Mutating a minibinder against a TfoX N-terminal domain

The target was a TfoX N-terminal domain-containing protein from Saccharophagus degradans. Its site consisted of strands and adjoining loops, with aromatic and aliphatic side chains bordered by charged ones. The binder was a helical protein of 91 residues. All structures and binding outcomes described here were computed rather than measured.

Target sequence: MAFDTALVNRLRTHFDGRDDIIEKRMFGGMAFMLGGHMCVGVLNDALVARIGPDQHKESLASMYASPFDYTGKPLNGFVYVAPEGISTDNDLADWVSKCEGFVFTLPPKH

Starting binder sequence: MITLKEFLKELKERAEEQPDADIKFAYVWAMFAIIRYYEKANSIEEKIKALDEEIKEEEEEMEEDEDKEEQKEVINALKELKKKLEEELKQ

Predicted complex (target, then binder):
């Protein structure tokens, strides 16, 4: 199964000129790593967003965000954003900015 | 035969044992892939084939990436579960 290449290209455009972003393909999806940490990713047509524990409850209040889990126990600090929630580039950038803000607080791995 | 529910429960339990959030993330990410294969496959043989193809694809990606510890852990778990499916098929 492939990830949505159009969404990946939108993320590439958002990150254009960044030296600290590395793309990492994994299990049929694409992850964008910041400082060695997962920041955002693409699975199928949706955004996987690492917004961190402090933003978790607030992020789930969005109509288009859902828990990132398949067994009823969500991974804390991660949400899955449906295509409707990232339909505009501004909506996408807002989600990505939340993720960057969180990951920036983490000690870099590289 | 391992059901999808049991398969996901096994991966979730392994993910919960991990102290590193990036490794936990890799396990949850792999659950998405497994659901895709179960939705596409109509037989246990098709599930085994699809899983084997995914494992091979990931192993090829690892050869080109220096830091794949997260995926390696998950790939080993998928191989273990594939073996269980193969044993069920032999009966």
């Amino acid at each position: 199964m492939a990830f949505d290449t159009a969404l990946v290209n939108r993320l590439r455009t958002h990150f254009d000129g960044r030296d600290d972003i590395i793309e990492k393909r994994m299990f049929g999806g694409m992850a964008f790593m910041l400082g060695g940490h997962m920041c955002v990713g693409v699975l199928n047509d949706a955004l996987v967003a690492r917004i961190g524990p402090d933003q978790h409850k607030e992020s789930l209040a969005s109509m288009y965000a859902s828990p990132f889990d398949y067994t009823g126990k969500p991974l804390n600090g991660f949400v899955y954003v449906a295509p409707e929630g990232i339909s505009t580039d501004n909506d996408l950038a807002d989600w990505v900015s939340k993720c960057e803000g969180f990951v920036f607080t983490l000690p870099p791995k590289h | 035969m391992i059901t999808l529910k049991e398969f996901l429960k096994e991966l979730k339990e392994r993910a919960e044992e991990q102290p590193d959030a990036d490794i936990k993330f890799a396990y949850v990410w792999a659950m998405f892939a497994i659901i895709r294969y179960y939705e596409k496959a109509n037989s246990i043989e098709e599930k085994i084939k699809a899983l084997d193809e995914e494992i091979k694809e990931e192993e090829e990606e690892m050869e080109e990436d220096e830091d794949k510890e997260e995926q390696k852990e998950v790939i080993n778990a998928l191989k273990e579960l594939k073996k269980k499916l193969e044993e069920e098929l032999k009966q």

In the starting model, the binder's second helix laid Phe25, Trp29 and Phe32 across a hydrophobic surface that included target Met26, Met38, Leu43, Val48 and Phe68. The third and fourth helices gathered around target Phe27, while binder Asp22 formed salt bridges with target Arg50 and Lys109. Each round mutated the current lead, initially this design, and was judged against it.

The first round made W29F in the second helix, and the score was essentially unchanged. Tryptophan had donated a hydrogen bond to the backbone of target Met26. Phenylalanine could not, but still packed against target Met26, Phe27 and Leu43, suggesting that the bond was dispensable. The starting design was retained.

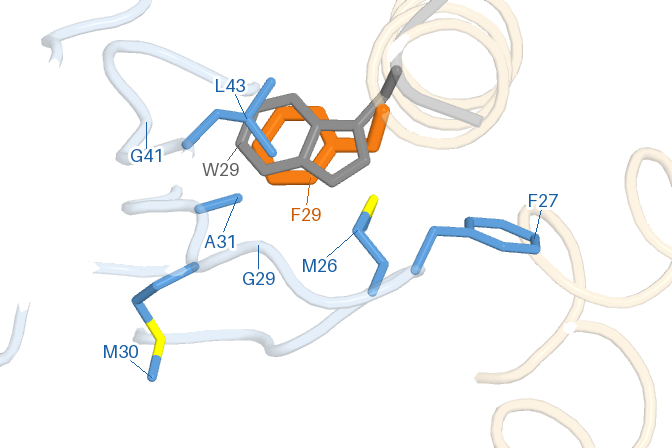
W29F beside target Met26, Phe27 and Leu43, with the old side chain gray, the new one orange and target residues blue. Each close-up shows one of several predicted models, with close polar atoms joined by dashes; the text goes by what most predictions agree on, which may be fewer bonds.

Round two combined K12Q, W29L and F32N, which came out ahead in the prediction and became the current lead. Leu29 kept only target Met26 and Leu43, and Asn32 kept Leu43 while giving up Phe68 and Tyr80. On the binder's first helix, Gln12 reached target Tyr70, and Glu16 gained a salt bridge to target Lys73. Smaller central side chains may have let that helix settle closer, although no single mutation could be credited.

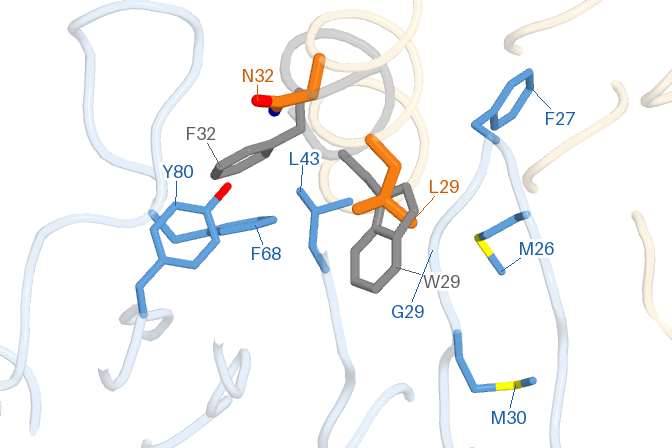
W29L and F32N with target Met26, Leu43, Phe68 and Tyr80.

Next, A15F, L29F and A33E were together disfavored by the calculation. Phe15 touched target Leu75 in place of Tyr70, Phe29 spread onto target Phe27, and Glu33 met the same ring. The binder's Ala21 and Lys24 lost their packing, so the added bulk may have displaced neighboring contacts.

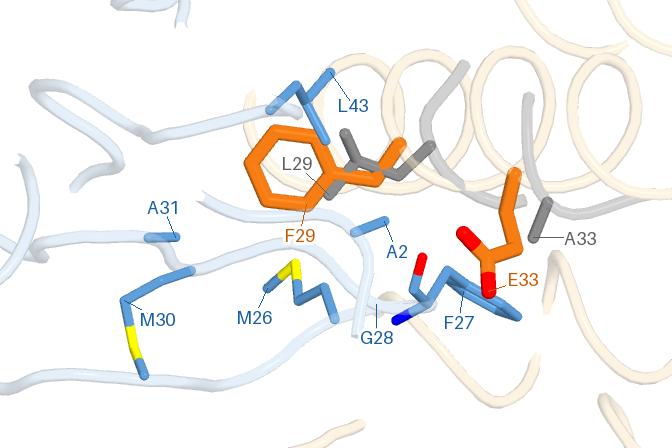
L29F and A33E near target Met26, Phe27 and Leu43.

With M31S in round four, the prediction stayed level and the lead stood. Methionine had rested against target Tyr70, which the short serine only grazed. That contact apparently contributed little.

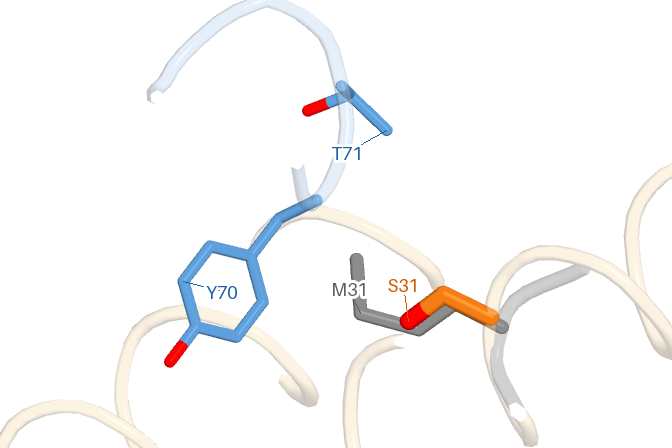
M31S beside target Tyr70 and Thr71.

The set K24R, L29R and L78A proved far inferior by the score. No reliable binding arrangement emerged, so new contacts could not be read. Arginine at binder position 29 would have put a charge where leucine met target Met26 and Leu43, a plausible but unisolated cause.

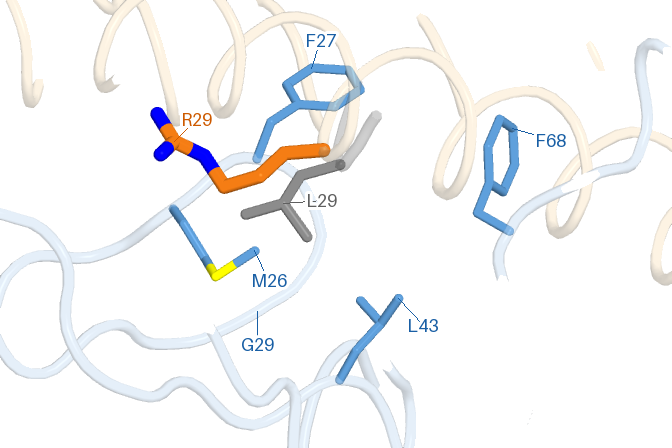
L29R with target Met26, Phe27 and Leu43.

In round six, K24E, A30L and N32H came out behind in the prediction. Glu24 lay against target Phe78 rather than Leu75, Leu30 stayed on target Phe27, and His32 regained target Phe68 and Tyr80. The whole binder shifted, and its Gln12 and Ala15 left target Tyr70, perhaps to accommodate the larger side chains.

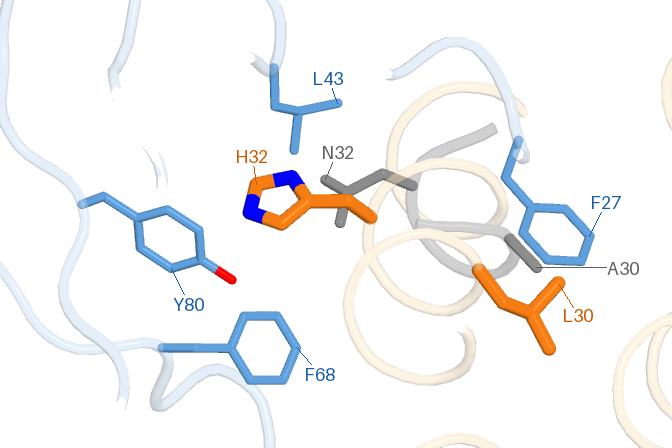
N32H and A30L among target Phe27, Leu43, Phe68 and Tyr80.

F25M, E70Q and Q71S followed, and the calculation disfavored them. Methionine at binder position 25 lost the ring's contacts with target Met26, Ala31 and Phe68. On the fourth helix, neutral Gln70 gave up the salt bridge to target Lys24, and Ser71 no longer reached target Met26. Both poorer packing and lost charge pairing could have contributed.

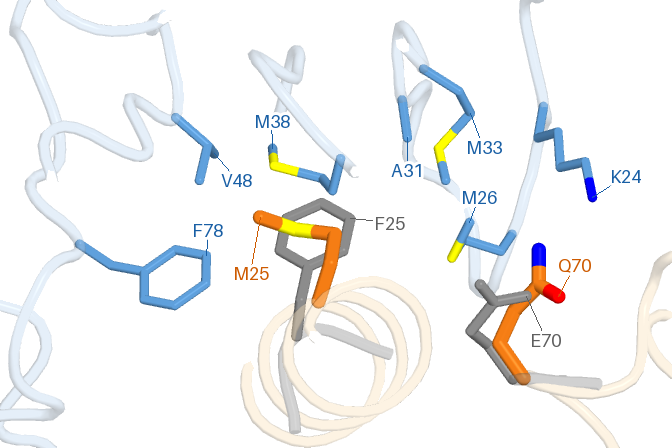
F25M and E70Q with target Lys24, Met26, Met38 and Phe78.

Round eight introduced V28F alone, which was superior by the score and was carried forward. Valine, on the second helix, had touched target Phe68, Asp69 and Tyr70. Phenylalanine kept both aromatic partners and extended to target Pro74 and Leu75, while binder Asn32 and Ile35 came onto Tyr70. The ring probably filled a hydrophobic recess in this loop that valine was too short to occupy.

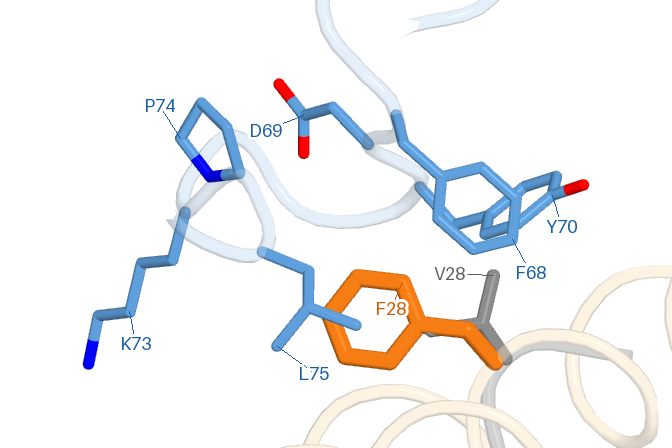
V28F against target Phe68, Tyr70, Pro74 and Leu75.

A33G, E58N and D65Y were then tested together and were favored by the calculation, giving a new lead. Gly33 had no stable contact, and Asn58 preserved glutamate's hydrogen bond to the backbone of target Phe27. In a binder loop, Asp65 had scarcely reached target Lys24, whereas tyrosine packed against it and hydrogen-bonded to the backbone of target Arg25. Binder Glu64 also gained a salt bridge to that arginine. Firmer attachment along this strand was a likely explanation, though the mutations were not separated.

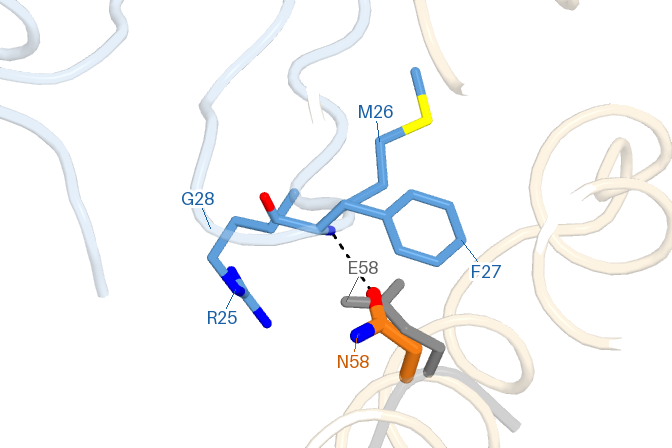
E58N beside target Arg25, Met26 and Phe27.

Round ten, comprising L29F, E70F and V74A, fell far behind in the prediction. Phe29 reached target Val48 and Phe68, but binder Phe25 lost those same residues, as though the rings competed for space. Phe70 exchanged the salt bridge to target Lys24 for packing, and Ala74 offered target Phe27 a smaller side chain.

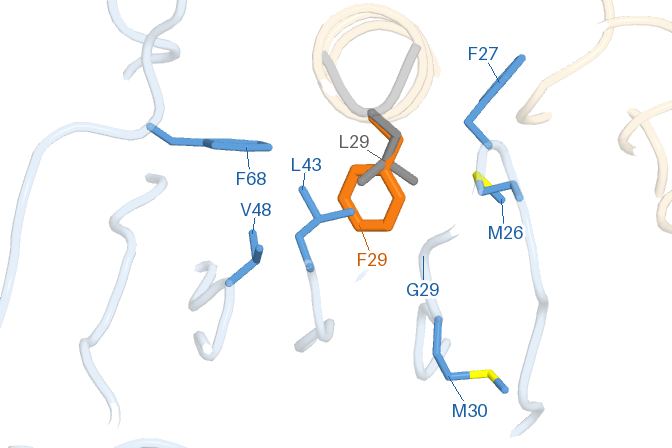
L29F among target Met26, Leu43, Val48 and Phe68.

The calculation strongly disfavored E16K, F25M and E70F, and gave no dependable placement of the binder. These mutations removed the acidic partners of target Lys73 and Lys24 along with a central ring, but their individual effects were unresolved.

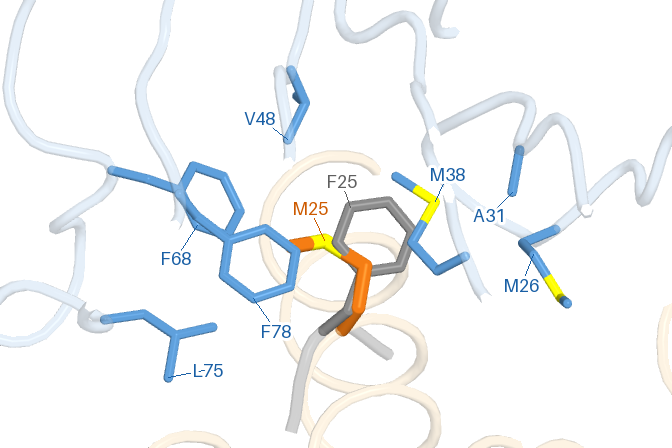
F25M with target Met26, Met38, Phe68 and Phe78.

In round twelve, D22Q, E54I and Y65W were markedly inferior by the score. Gln22 still hydrogen-bonded to the backbone of target Met38 but, being neutral, lost the salt bridges to target Arg50 and Lys109. Trp65 lacked tyrosine's bond to the backbone of target Arg25, while Ile54 remained marginal. The result suggested that these polar anchors mattered.

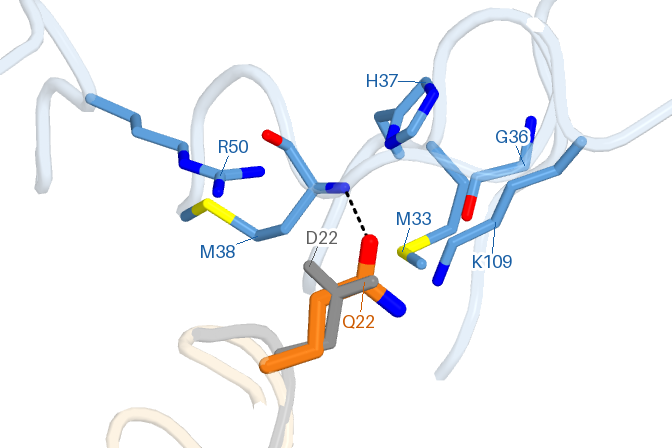
D22Q near target His37, Met38, Arg50 and Lys109.

L8I, R36K and E54S came out behind in the prediction. Lys36 hydrogen-bonded to target Asn44 where arginine had packed on target Ala2, and binder Gln12 lost its contact with target Lys73. Binder positions 8 and 54 had hardly engaged the target, and the contacts offered no clear explanation.

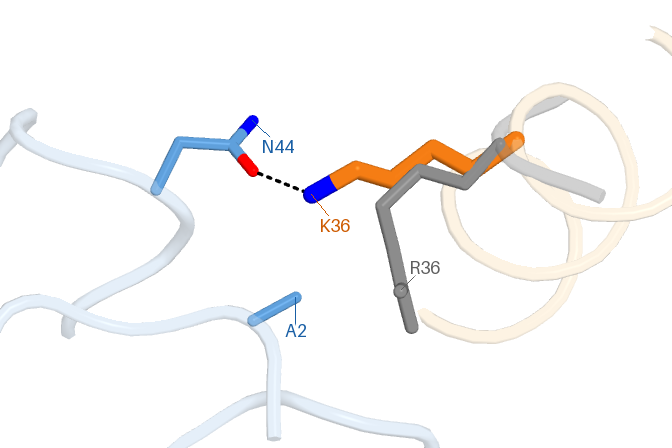
R36K with target Ala2 and Asn44.

Round fourteen brought D20I, L29A and V74I, a combination heavily disfavored by the calculation. Ile20 could not keep the salt bridge to target Lys109, and binder Asp22 lost its own to target Arg50. Ala29 touched only target Leu43, probably leaving a gap beside Met26, while Ile74 remained on target Phe27.

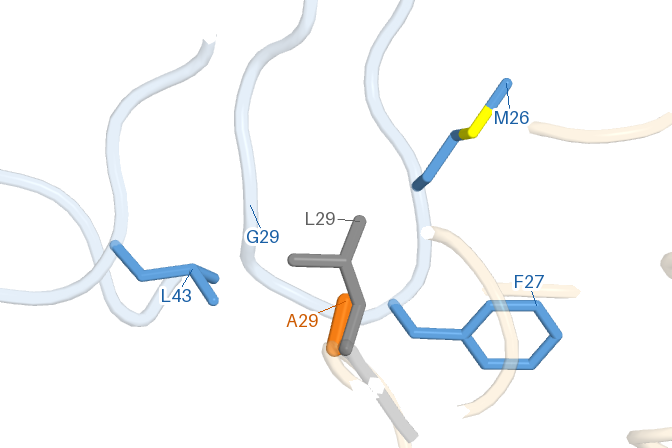
L29A near target Met26, Gly29 and Leu43.

For E16W, F28L and V74F, the score was far inferior, and the model found no convincing complex. Losing the binder's acid opposite target Lys73, shrinking its ring at position 28 or crowding target Phe27 could each have been responsible.

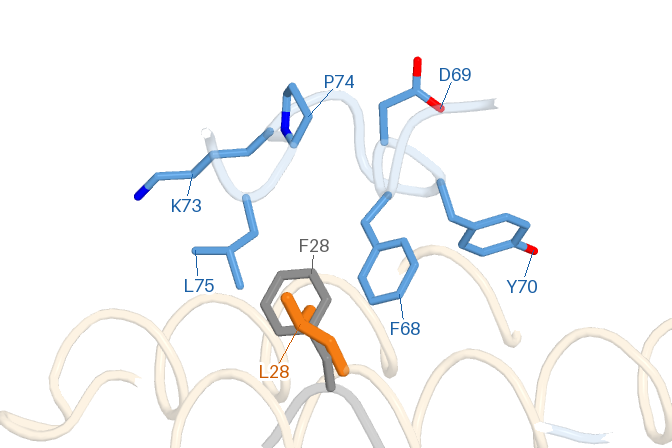
F28L beside target Phe68, Tyr70, Pro74 and Leu75.

Round sixteen made F25L, L29Y and E54W, which drew level in the prediction and were not kept. Leu25 relinquished target Val48, while Tyr29 picked it up and hydrogen-bonded to the backbone of target Met30. Trp54 packed on target Phe27. A larger residue at binder position 29 may have compensated for a smaller one at 25.

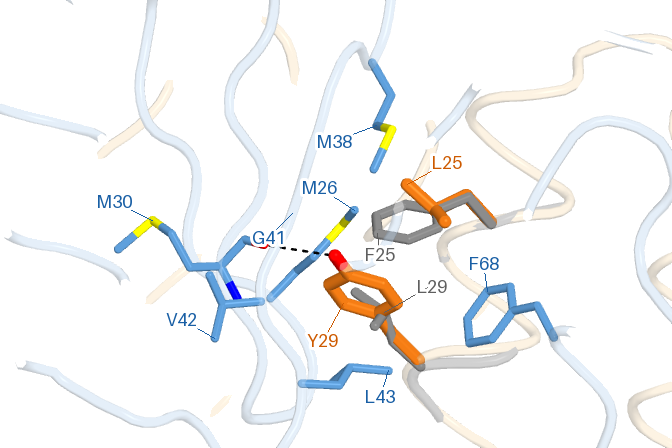
L29Y and F25L with target Met26, Met30, Met38 and Phe68.

N32V, N58T and Y65K together landed well behind in the prediction. All three removed hydrogen bonds: Val32 lost the one asparagine had by then formed to target Asn44, Thr58 the one to the target Phe27 backbone, and Lys65 the one to the target Arg25 backbone. The remaining packing apparently could not replace them.

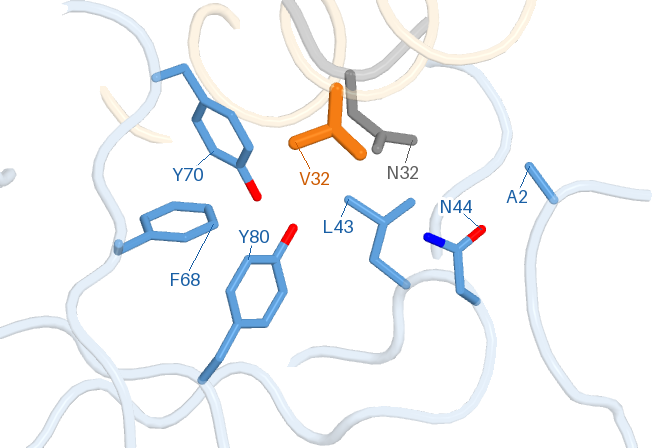
N32V near target Leu43, Asn44, Phe68 and Tyr70.

In round eighteen, L8M, Q12E and F25I were sharply disfavored by the calculation. Met8 stayed peripheral, and Glu12 retained glutamine's contacts with target Thr71 and Lys73. Ile25 gained target Leu75 but lost Met26 and Val48, making the branched side chain's fit the likeliest, though unproven, cause.

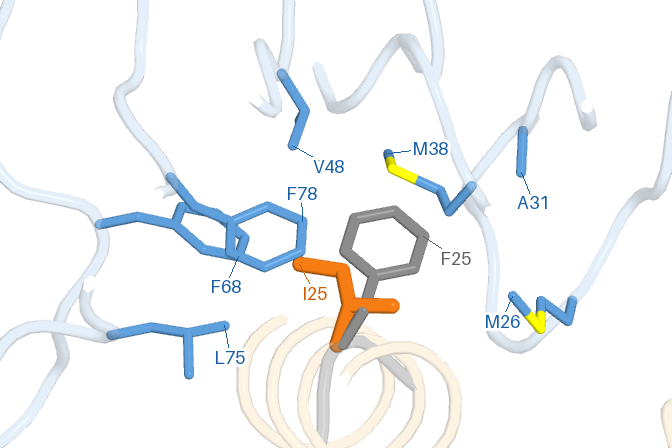
F25I among target Met26, Met38, Val48 and Phe78.

A50L, on the third helix, left the score about where it was and was not adopted. Neither alanine nor leucine made a lasting contact with the target.

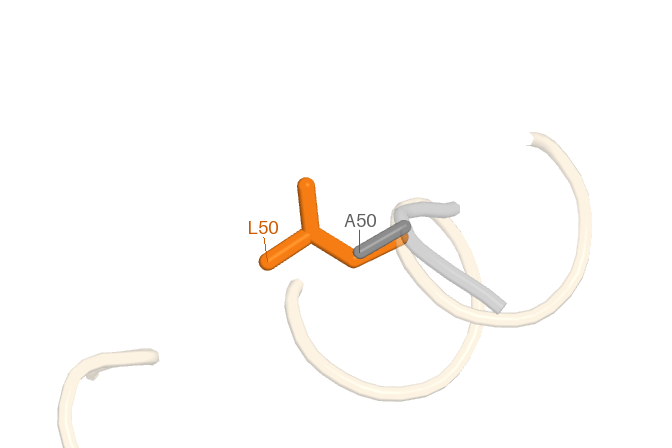
A50L, with no target residue close enough to be drawn.

The best design overall was the lead from round nine, carrying K12Q, V28F, W29L, F32N, A33G, E58N and D65Y. It was far superior to the start by the score, and its interface was predicted with confidence.

Final binder sequence: MITLKEFLKELQERAEEQPDADIKFAYFLAMNGIIRYYEKANSIEEKIKALDEEIKENEEEMEEYEDKEEQKEVINALKELKKKLEEELKQ

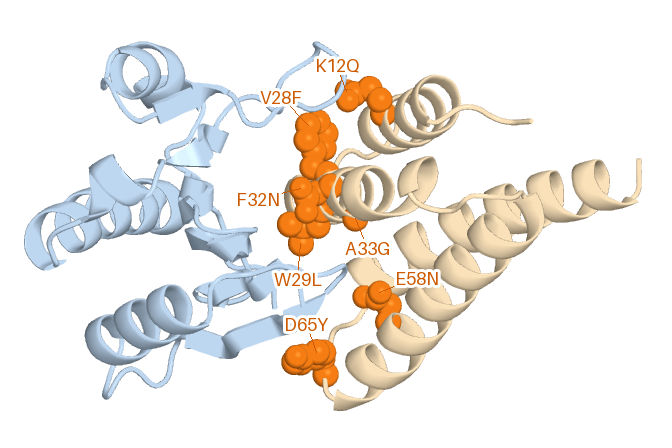
The final complex, with the target pale blue, the binder pale orange and side chains differing from the start as orange spheres.

The predictions favored a hydrophobic second helix with side chains matched to the available space. Binder position 28 preferred phenylalanine against target Phe68, Tyr70, Pro74 and Leu75, the only gain traced to a single mutation. Position 25 suited phenylalanine against target Met38, Val48 and Phe78, with leucine tolerated in a design that also carried Tyr29. Position 29 suited leucine or, depending on its neighbors, an aromatic ring. Binder Ala30, Val74, Ile75 and Leu78 provided nonpolar surroundings for target Phe27.

Around this core, the favored designs kept acids at binder positions 16, 20, 22 and 70, facing target Lys73, Lys109, Arg50 and Lys24. The best design also used Asn32, Asn58 and Tyr65 for hydrogen bonds to target Asn44 and the backbone of Phe27 and Arg25. The calculations argued against removing these acids or hydrogen bonds, against arginine or alanine at binder position 29, and against methionine or isoleucine at 25, although each of those warnings rested on mutations made in combination.